# A minibinder for a DUF4307 domain-containing protein

Our target was a DUF4307 domain-containing protein from Actinomycetota.

Target sequence: MVKNAPMKRNSVLPVKPWRARIAILLLAIIGTGWLGWSAWFHSRPALTIQEIAFTITSESSTELRYEVTRREPDRPIICVLRALDSSAAVVGEVRETIPGETGKAASSTAARRTIIATLGRAAFVKVDRCWVTR

Starting binder: SEERLRELRELRAAYLEILRILQERIYYNNQRYAELTRELREAEGRDPERAARLRAAIAETEQNARTLEAAAEFFFDKSVAVLEEIKRLEA

Folding the sequences together gives this model.
């Protein structure tokens, strides 16, 4: 283990007006905390999904980066990923299976990076739903 | 080592917070791109000066998108690397 306690070696404080920066930081902390608590509360079931980032890579493709956390790491799950255009119409959908993990310390969290082909430029990408399979 | 695991978890949390902020910027940039594209369609053939300004703004949003994607890829890869180290130490 690293011998040192976490160090606050951050460089300099922001140079912009500190009132606005402090307010923004507090809102980010409160928002992140509330979102984290809400996600944890809603995910007390066996499966939790966290969308990390999505990128519109072209007029016909999008990439979603997300994480799944499952209570039973050896159970495979199926996720439905959807890309939506600016009118909230579905322009692409992928159903992918995330295999169970065994023998590798039974990690509960798996990171995923999936490309979704679309029939037009997407504006949003989301995980529609995931569920555990037998 | 419990201290090492705590440090790694804090590091991963920092990467994930950076990614959350980047995703908000990506979302905003995509919305702006869609708005500008719609406005360009309306100005096309009717207001050449406005159409030219809109094309420049659209090019800016496309460059912003490339920059934001590169950052998101970098921090996501870092986050995954930290996650994999955490998994190794928990084994």
């Amino acid at each position: 283990m690293v011998k040192n306690a976490p160090m606050k070696r951050n460089s300099v404080l922001p140079v912009k007006p500190w009132r606005a920066r402090i307010a923004i930081l507090l809102l980010a902390i409160i928002g992140t905390g509330w979102l984290g608590w809400s996600a944890w509360f809603h995910s007390r079931p066996a499966l939790t999904i966290q969308e990390i980032a999505f990128t519109i890579t072209s007029e016909s493709s999008t990439e979603l980066r997300y994480e799944v956390t499952r209570r039973e790491p050896d159970r495979p799950i199926i996720c439905v990923l959807r890309a939506l255009d600016s009118s909230a119409a579905v322009v692409g959908e992928v159903r992918e299976t995330i295999p169970g993990e065994t023998g590798k310390a039974a990690s509960s969290t798996a990171a995923r990076r999936t490309i979704i082909a679309t029939l037009g430029r997407a504006a949003f990408v989301k995980v529609d739903r995931c569920w555990v399979t037998r | 080592s419990e201290e090492r695991l705590r440090e790694l978890r804090e590091l991963r949390a920092a990467y994930l917070e950076i990614l959350r902020i980047l995703q908000e910027r990506i979302y905003y940039n995509n919305q702006r791109y869609a708005e500008l594209t719609r406005e360009l369609r309306e100005a096309e053939g009717r207001d050449p000066e406005r159409a030219a300004r809109l094309r420049a703004a659209i090019a800016e949003t496309e460059q912003n998108a490339r920059t934001l994607e590169a950052a998101a890829e970098f921090f996501f890869d870092k986050s995954v690397a930290v996650l994999e180290e955490i998994k190794r130490l928990e084994a």

Every structure and binding outcome I describe was computed rather than measured.

## V80M

Let's begin on binder helix 2, where V80M sent computed binding sharply down. Valine had only grazed the target's A111, and with methionine the binder could not be placed reliably. Perhaps a longer side chain had no room there. The starting design remained the current lead.

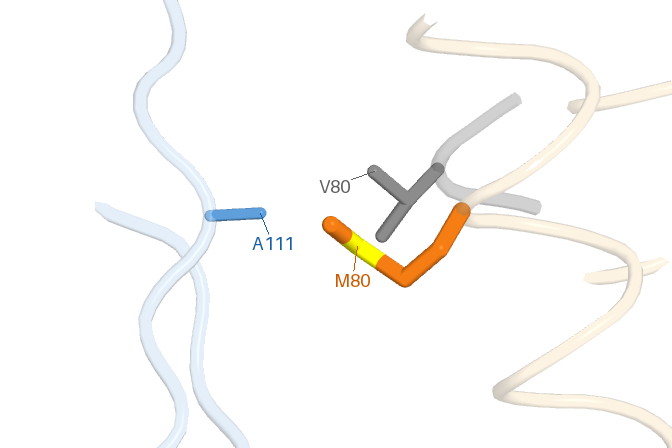
V80M near target A111, with the old side chain in gray, the new one in orange and target residues in blue. Only one of the repeated predictions is pictured each time, with dashes for its possible hydrogen bonds; a bond that most other predictions lack is treated as absent in the text.

## I26K

Over on helix 1, I26K was strongly disfavored by the calculation. Isoleucine had lightly touched the target's F54, while the mutant gave no trustworthy complex. A charge may have been unwelcome beside that aromatic ring.

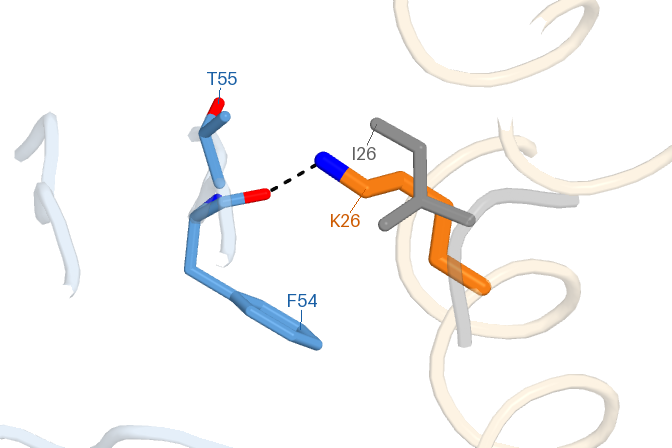
I26K with target F54 and T55.

## S1D

S1D, at the binder's N-terminus, left computed binding essentially unchanged. Neither serine nor aspartate kept up any contact with the target, and the current lead stayed as it was.

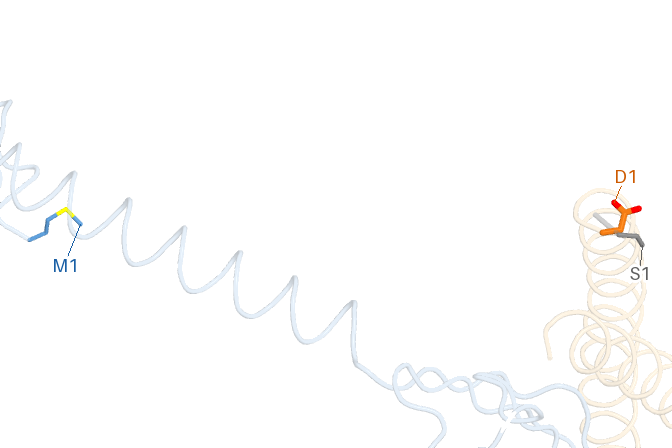
S1D with target M1.

## E2N/V80W

The double mutant E2N/V80W underperformed badly in silico, with no dependable binding arrangement. Binder E2, on helix 1, had no lasting target partner, whereas V80 lay near the target's A111. Given V80M, I would suspect the bulky tryptophan, although this pair did not isolate it.

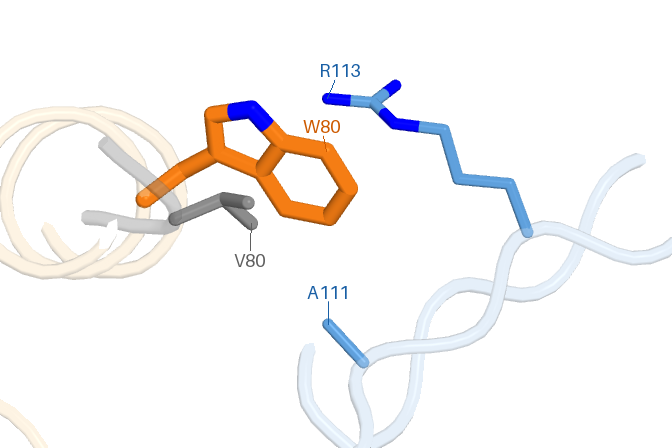
V80W with target A111 and R113.

## F76W

With F76W, on helix 2, computed binding went up substantially. Phenylalanine had rested against the target's I52 and R65. Tryptophan kept both and also reached A111 and R112, so its broader ring plausibly covered more of the target's strands. Nearby, the salt bridge to target R113 passed from binder D77 to binder E73. This mutant became the current lead.

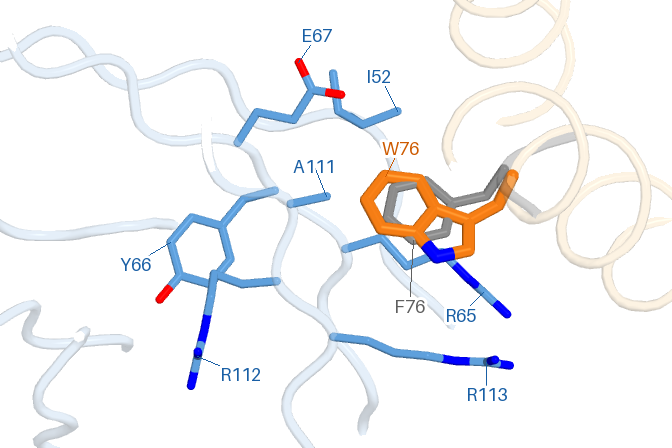
F76W among target I52, R65, A111, R112 and R113.

## R12P/E73Y

R12P/E73Y was predicted to impair binding severely, and no reliable complex emerged. Consider what it removed: R12 on helix 1 had formed a salt bridge with the target's E67, and E73 on helix 2 with the target's R113. Proline also tends to break helices. Either replacement, or both, could have been responsible.

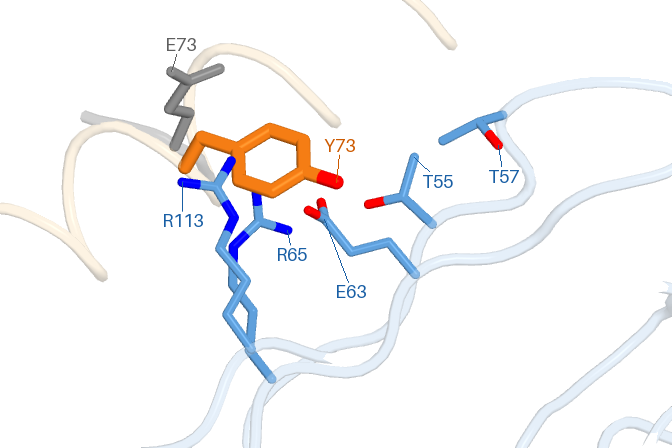
E73Y laid onto the earlier design's pose, near target T55, E63, R65 and R113.

## K87R

K87R, near the end of helix 2, underperformed the current lead in silico. Both side chains paired with the target's E101 and lay against its S107. Arginine added hydrogen bonds to target S107 and the A105 backbone, but gave up lysine's bond to the T109 backbone. That original bond may have been worth more than the new ones.

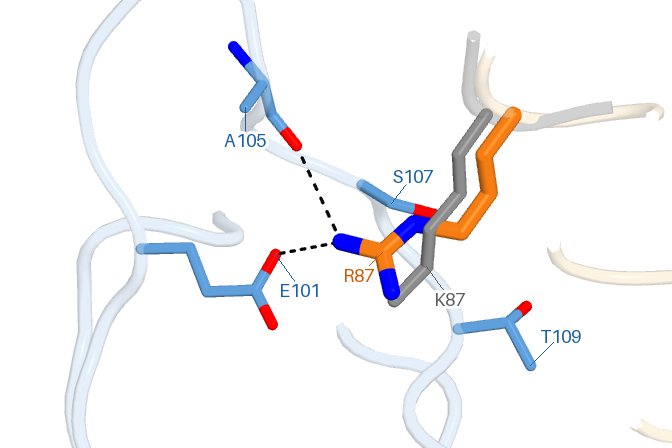
K87R with target E101, A105, S107 and T109.

## I26K again

I26K came up again, now alongside binder W76, and computed binding went down. This time we had a complex to inspect. Where isoleucine had brushed the target's F54, lysine hydrogen-bonded to that residue's backbone and to target T55, and binder E73 gained a salt bridge with target R65. But lysine also brought its positive charge close to R65, and repulsion may have outweighed those gains.

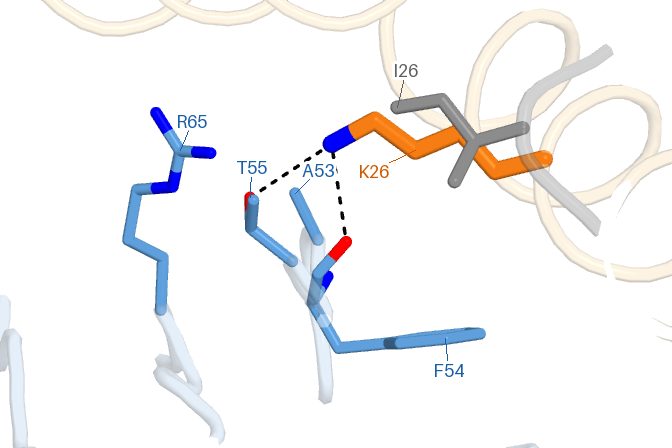
I26K with target A53, F54, T55 and R65.

## Y33R/K87R

The calculation heavily disfavored Y33R/K87R and found no convincing placement for it. Y33, on helix 1, had leaned on the target's R121, so an arginine there could have set like charges together. K87R alone had lost the bond to target T109 at a smaller cost, which suggested that Y33R added harm of its own.

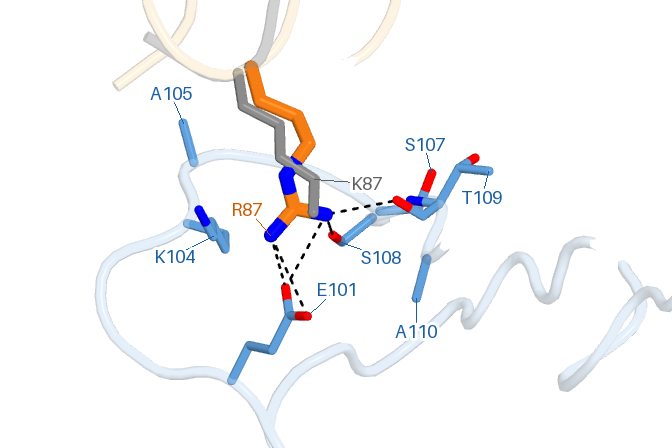
K87R with target residues including E101, A105, S107 and T109.

## Q23N/E69D

Q23N/E69D shortened a side chain on each helix and was predicted to improve binding. Like glutamine, binder N23 sat against the target's A53 and F54 and hydrogen-bonded to the F54 backbone. Binder D69 still touched target T55, but lost glutamate's hydrogen bond to it and the salt bridge with target R65. It also no longer sat close to the target's like-charged E63.

Meanwhile, binder I26 settled against target F54, and binder E73 picked up target R65. Less repulsion and a closer fit were both possible reasons, and I can't credit either replacement alone. Both were carried into the current lead.

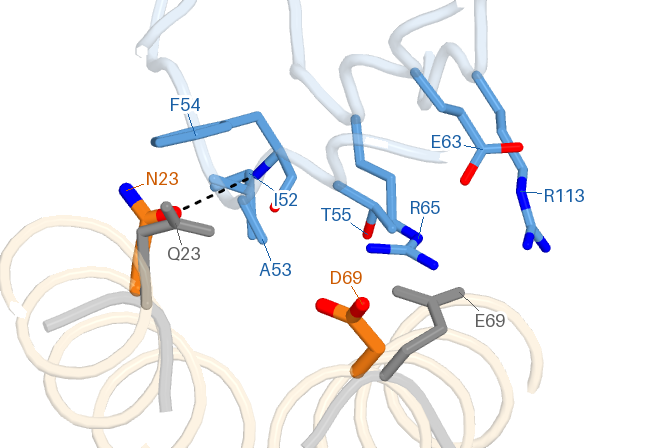
Q23N/E69D with target A53, F54, T55, E63 and R65.

## A65L

A65L, on helix 2, outperformed the current lead in silico and took its place. Neither alanine nor leucine made steady contact with the target, so the contacts did not explain this result.

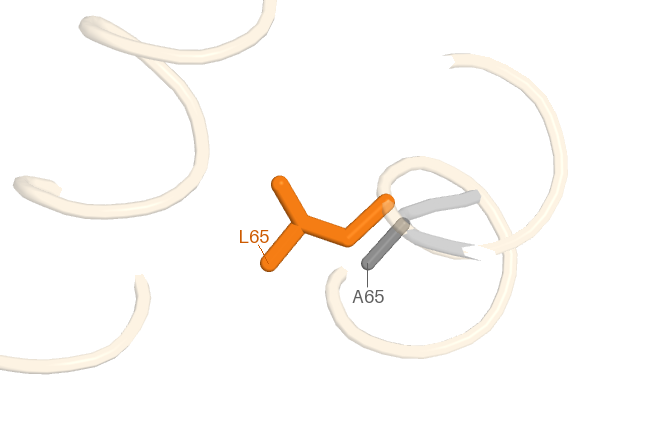
A65L, with no target residue close enough to be drawn.

## W76V

W76V made computed binding fall steeply. Of tryptophan's target partners, I52, R65, A111 and R112, valine retained only R65. Binder L16, L19 and N23 also lost their packing against target I52. A new hydrogen bond from N23 to the I52 backbone and a salt bridge from binder D77 to target R65 evidently did not compensate. The large ring seemed to support the fit of both helices, and it stayed.

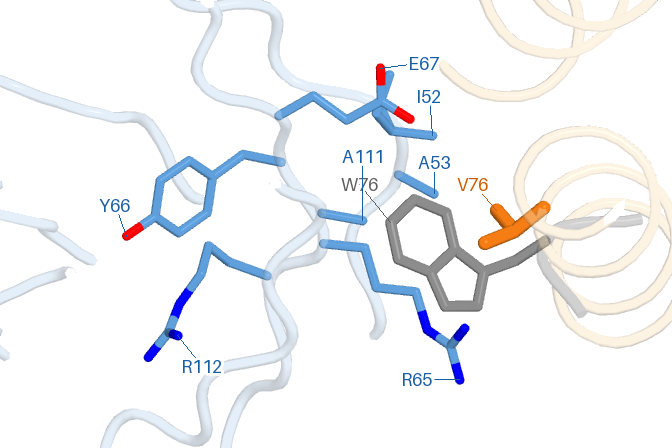
W76V with target I52, R65, A111 and R112.

## N30L

Back on helix 1, N30L was predicted to impair binding greatly. Asparagine had rested on the target's A123, while leucine lay against its F54 and I56 instead. Binder N23 lost its packing with target I52, as did binder I26 with F54, although binder K87 and A91 gained contacts with target E101 and K104, respectively. Leucine may have found its hydrophobic partners at its neighbors' expense.

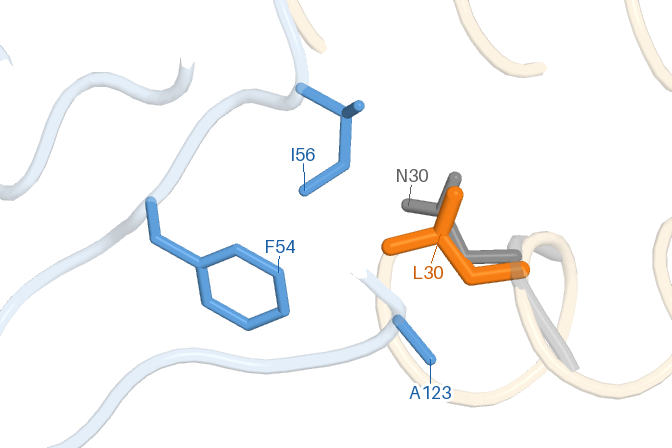
N30L with target F54, I56 and A123, the old binder laid onto the new pose.

## L83I

L83I, on helix 2, underperformed by a wide margin in silico. Both isomers touched the target's T109, but notice what happened on the other helix. Binder L16 left target I52, and binder N23 lost its packing and backbone hydrogen bond with target F54, even as binder N30 reached that residue. Isoleucine branches closer to the backbone, which may have shifted how the whole binder sat.

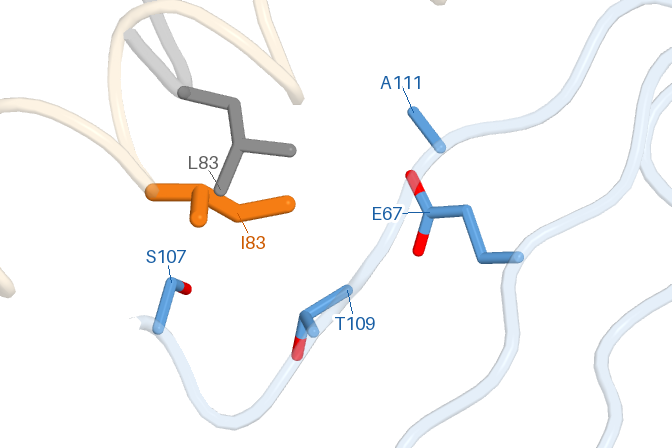
L83I with target E67, S107, T109 and A111.

## Y27H/Q31E

Y27H/Q31E, both on helix 1, was disfavored by the calculation. Tyrosine had spanned the target's F54 and F124, whereas the smaller histidine reached only F54. Glutamine had skimmed target S86, A123 and F124, and glutamate held no stable contact. Once more, binder L16 came away from target I52, and binder N23 from F54. Reduced aromatic packing was a plausible cause, but the replacements were not tested separately.

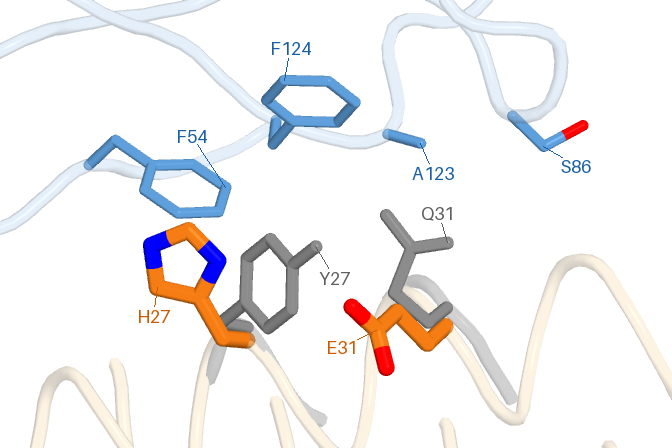
Y27H/Q31E with target F54, S86, A123 and F124.

## N30D

With N30D, computed binding dropped a long way, and no credible complex was found. Aspartate is nearly the same shape as the asparagine that had touched target A123, so its charge was the likely problem. Together with N30L, this suggested a site suited to a small, neutral, polar side chain.

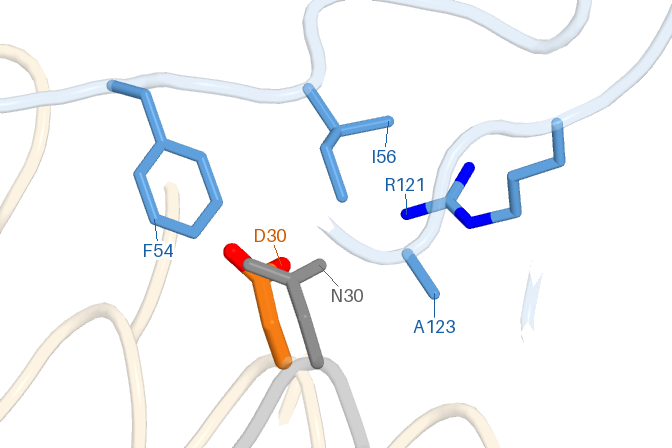
N30D with target F54, I56, R121 and A123.

## The resulting design and what the target wanted

The best design overall carried Q23N/A65L/E69D/W76, the tryptophan coming from F76W, and it far outperformed the start in silico, with a confidently predicted interface.

Final sequence: SEERLRELRELRAAYLEILRILNERIYYNNQRYAELTRELREAEGRDPERAARLRAAIAETEQNLRTLDAAAEFFWDKSVAVLEEIKRLEA

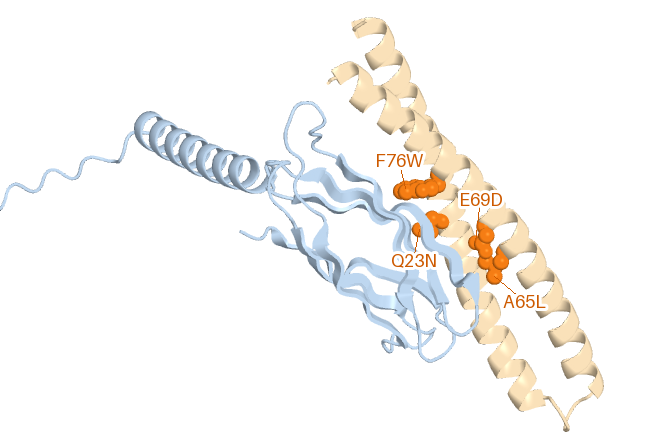
The whole final complex, with the target in pale blue, the binder in pale orange and the side chains that differ from the start as orange spheres.

So what did the predictions favor? On binder helix 2, they favored a large aromatic at 76, with tryptophan covering target I52, R65, A111 and R112. They preferred compact valine at 80, leucine at 83 against target T109, and lysine at 87 bonding to the T109 backbone. The binder's acidic E73 paired with target R65 and R113, and its D77 with R113. Asparagine at 23 and aspartate at 69 were favored as a pair, and leucine at 65 for no evident reason.

On helix 1, the favored design laid hydrophobic L16 and L19 against target I52, I26 against target F54, and aromatic Y27 across target F54 and F124. Its neutral amides N23 and N30 met the target's F54 backbone and A123, respectively. On the flanks, binder R12 paired with target E67, and binder Y33 rested on target R121.

The predictions argued against extra bulk at binder position 80, a small side chain at 76, isoleucine at 83, arginine at 87, lysine at 26, and leucine or aspartate at 30. Less directly, they warned against a positive charge at 33 and against giving up the salt bridges at 12 and 73 together. New contacts often failed to pay when they disturbed the existing fit around the target's I52 and F54.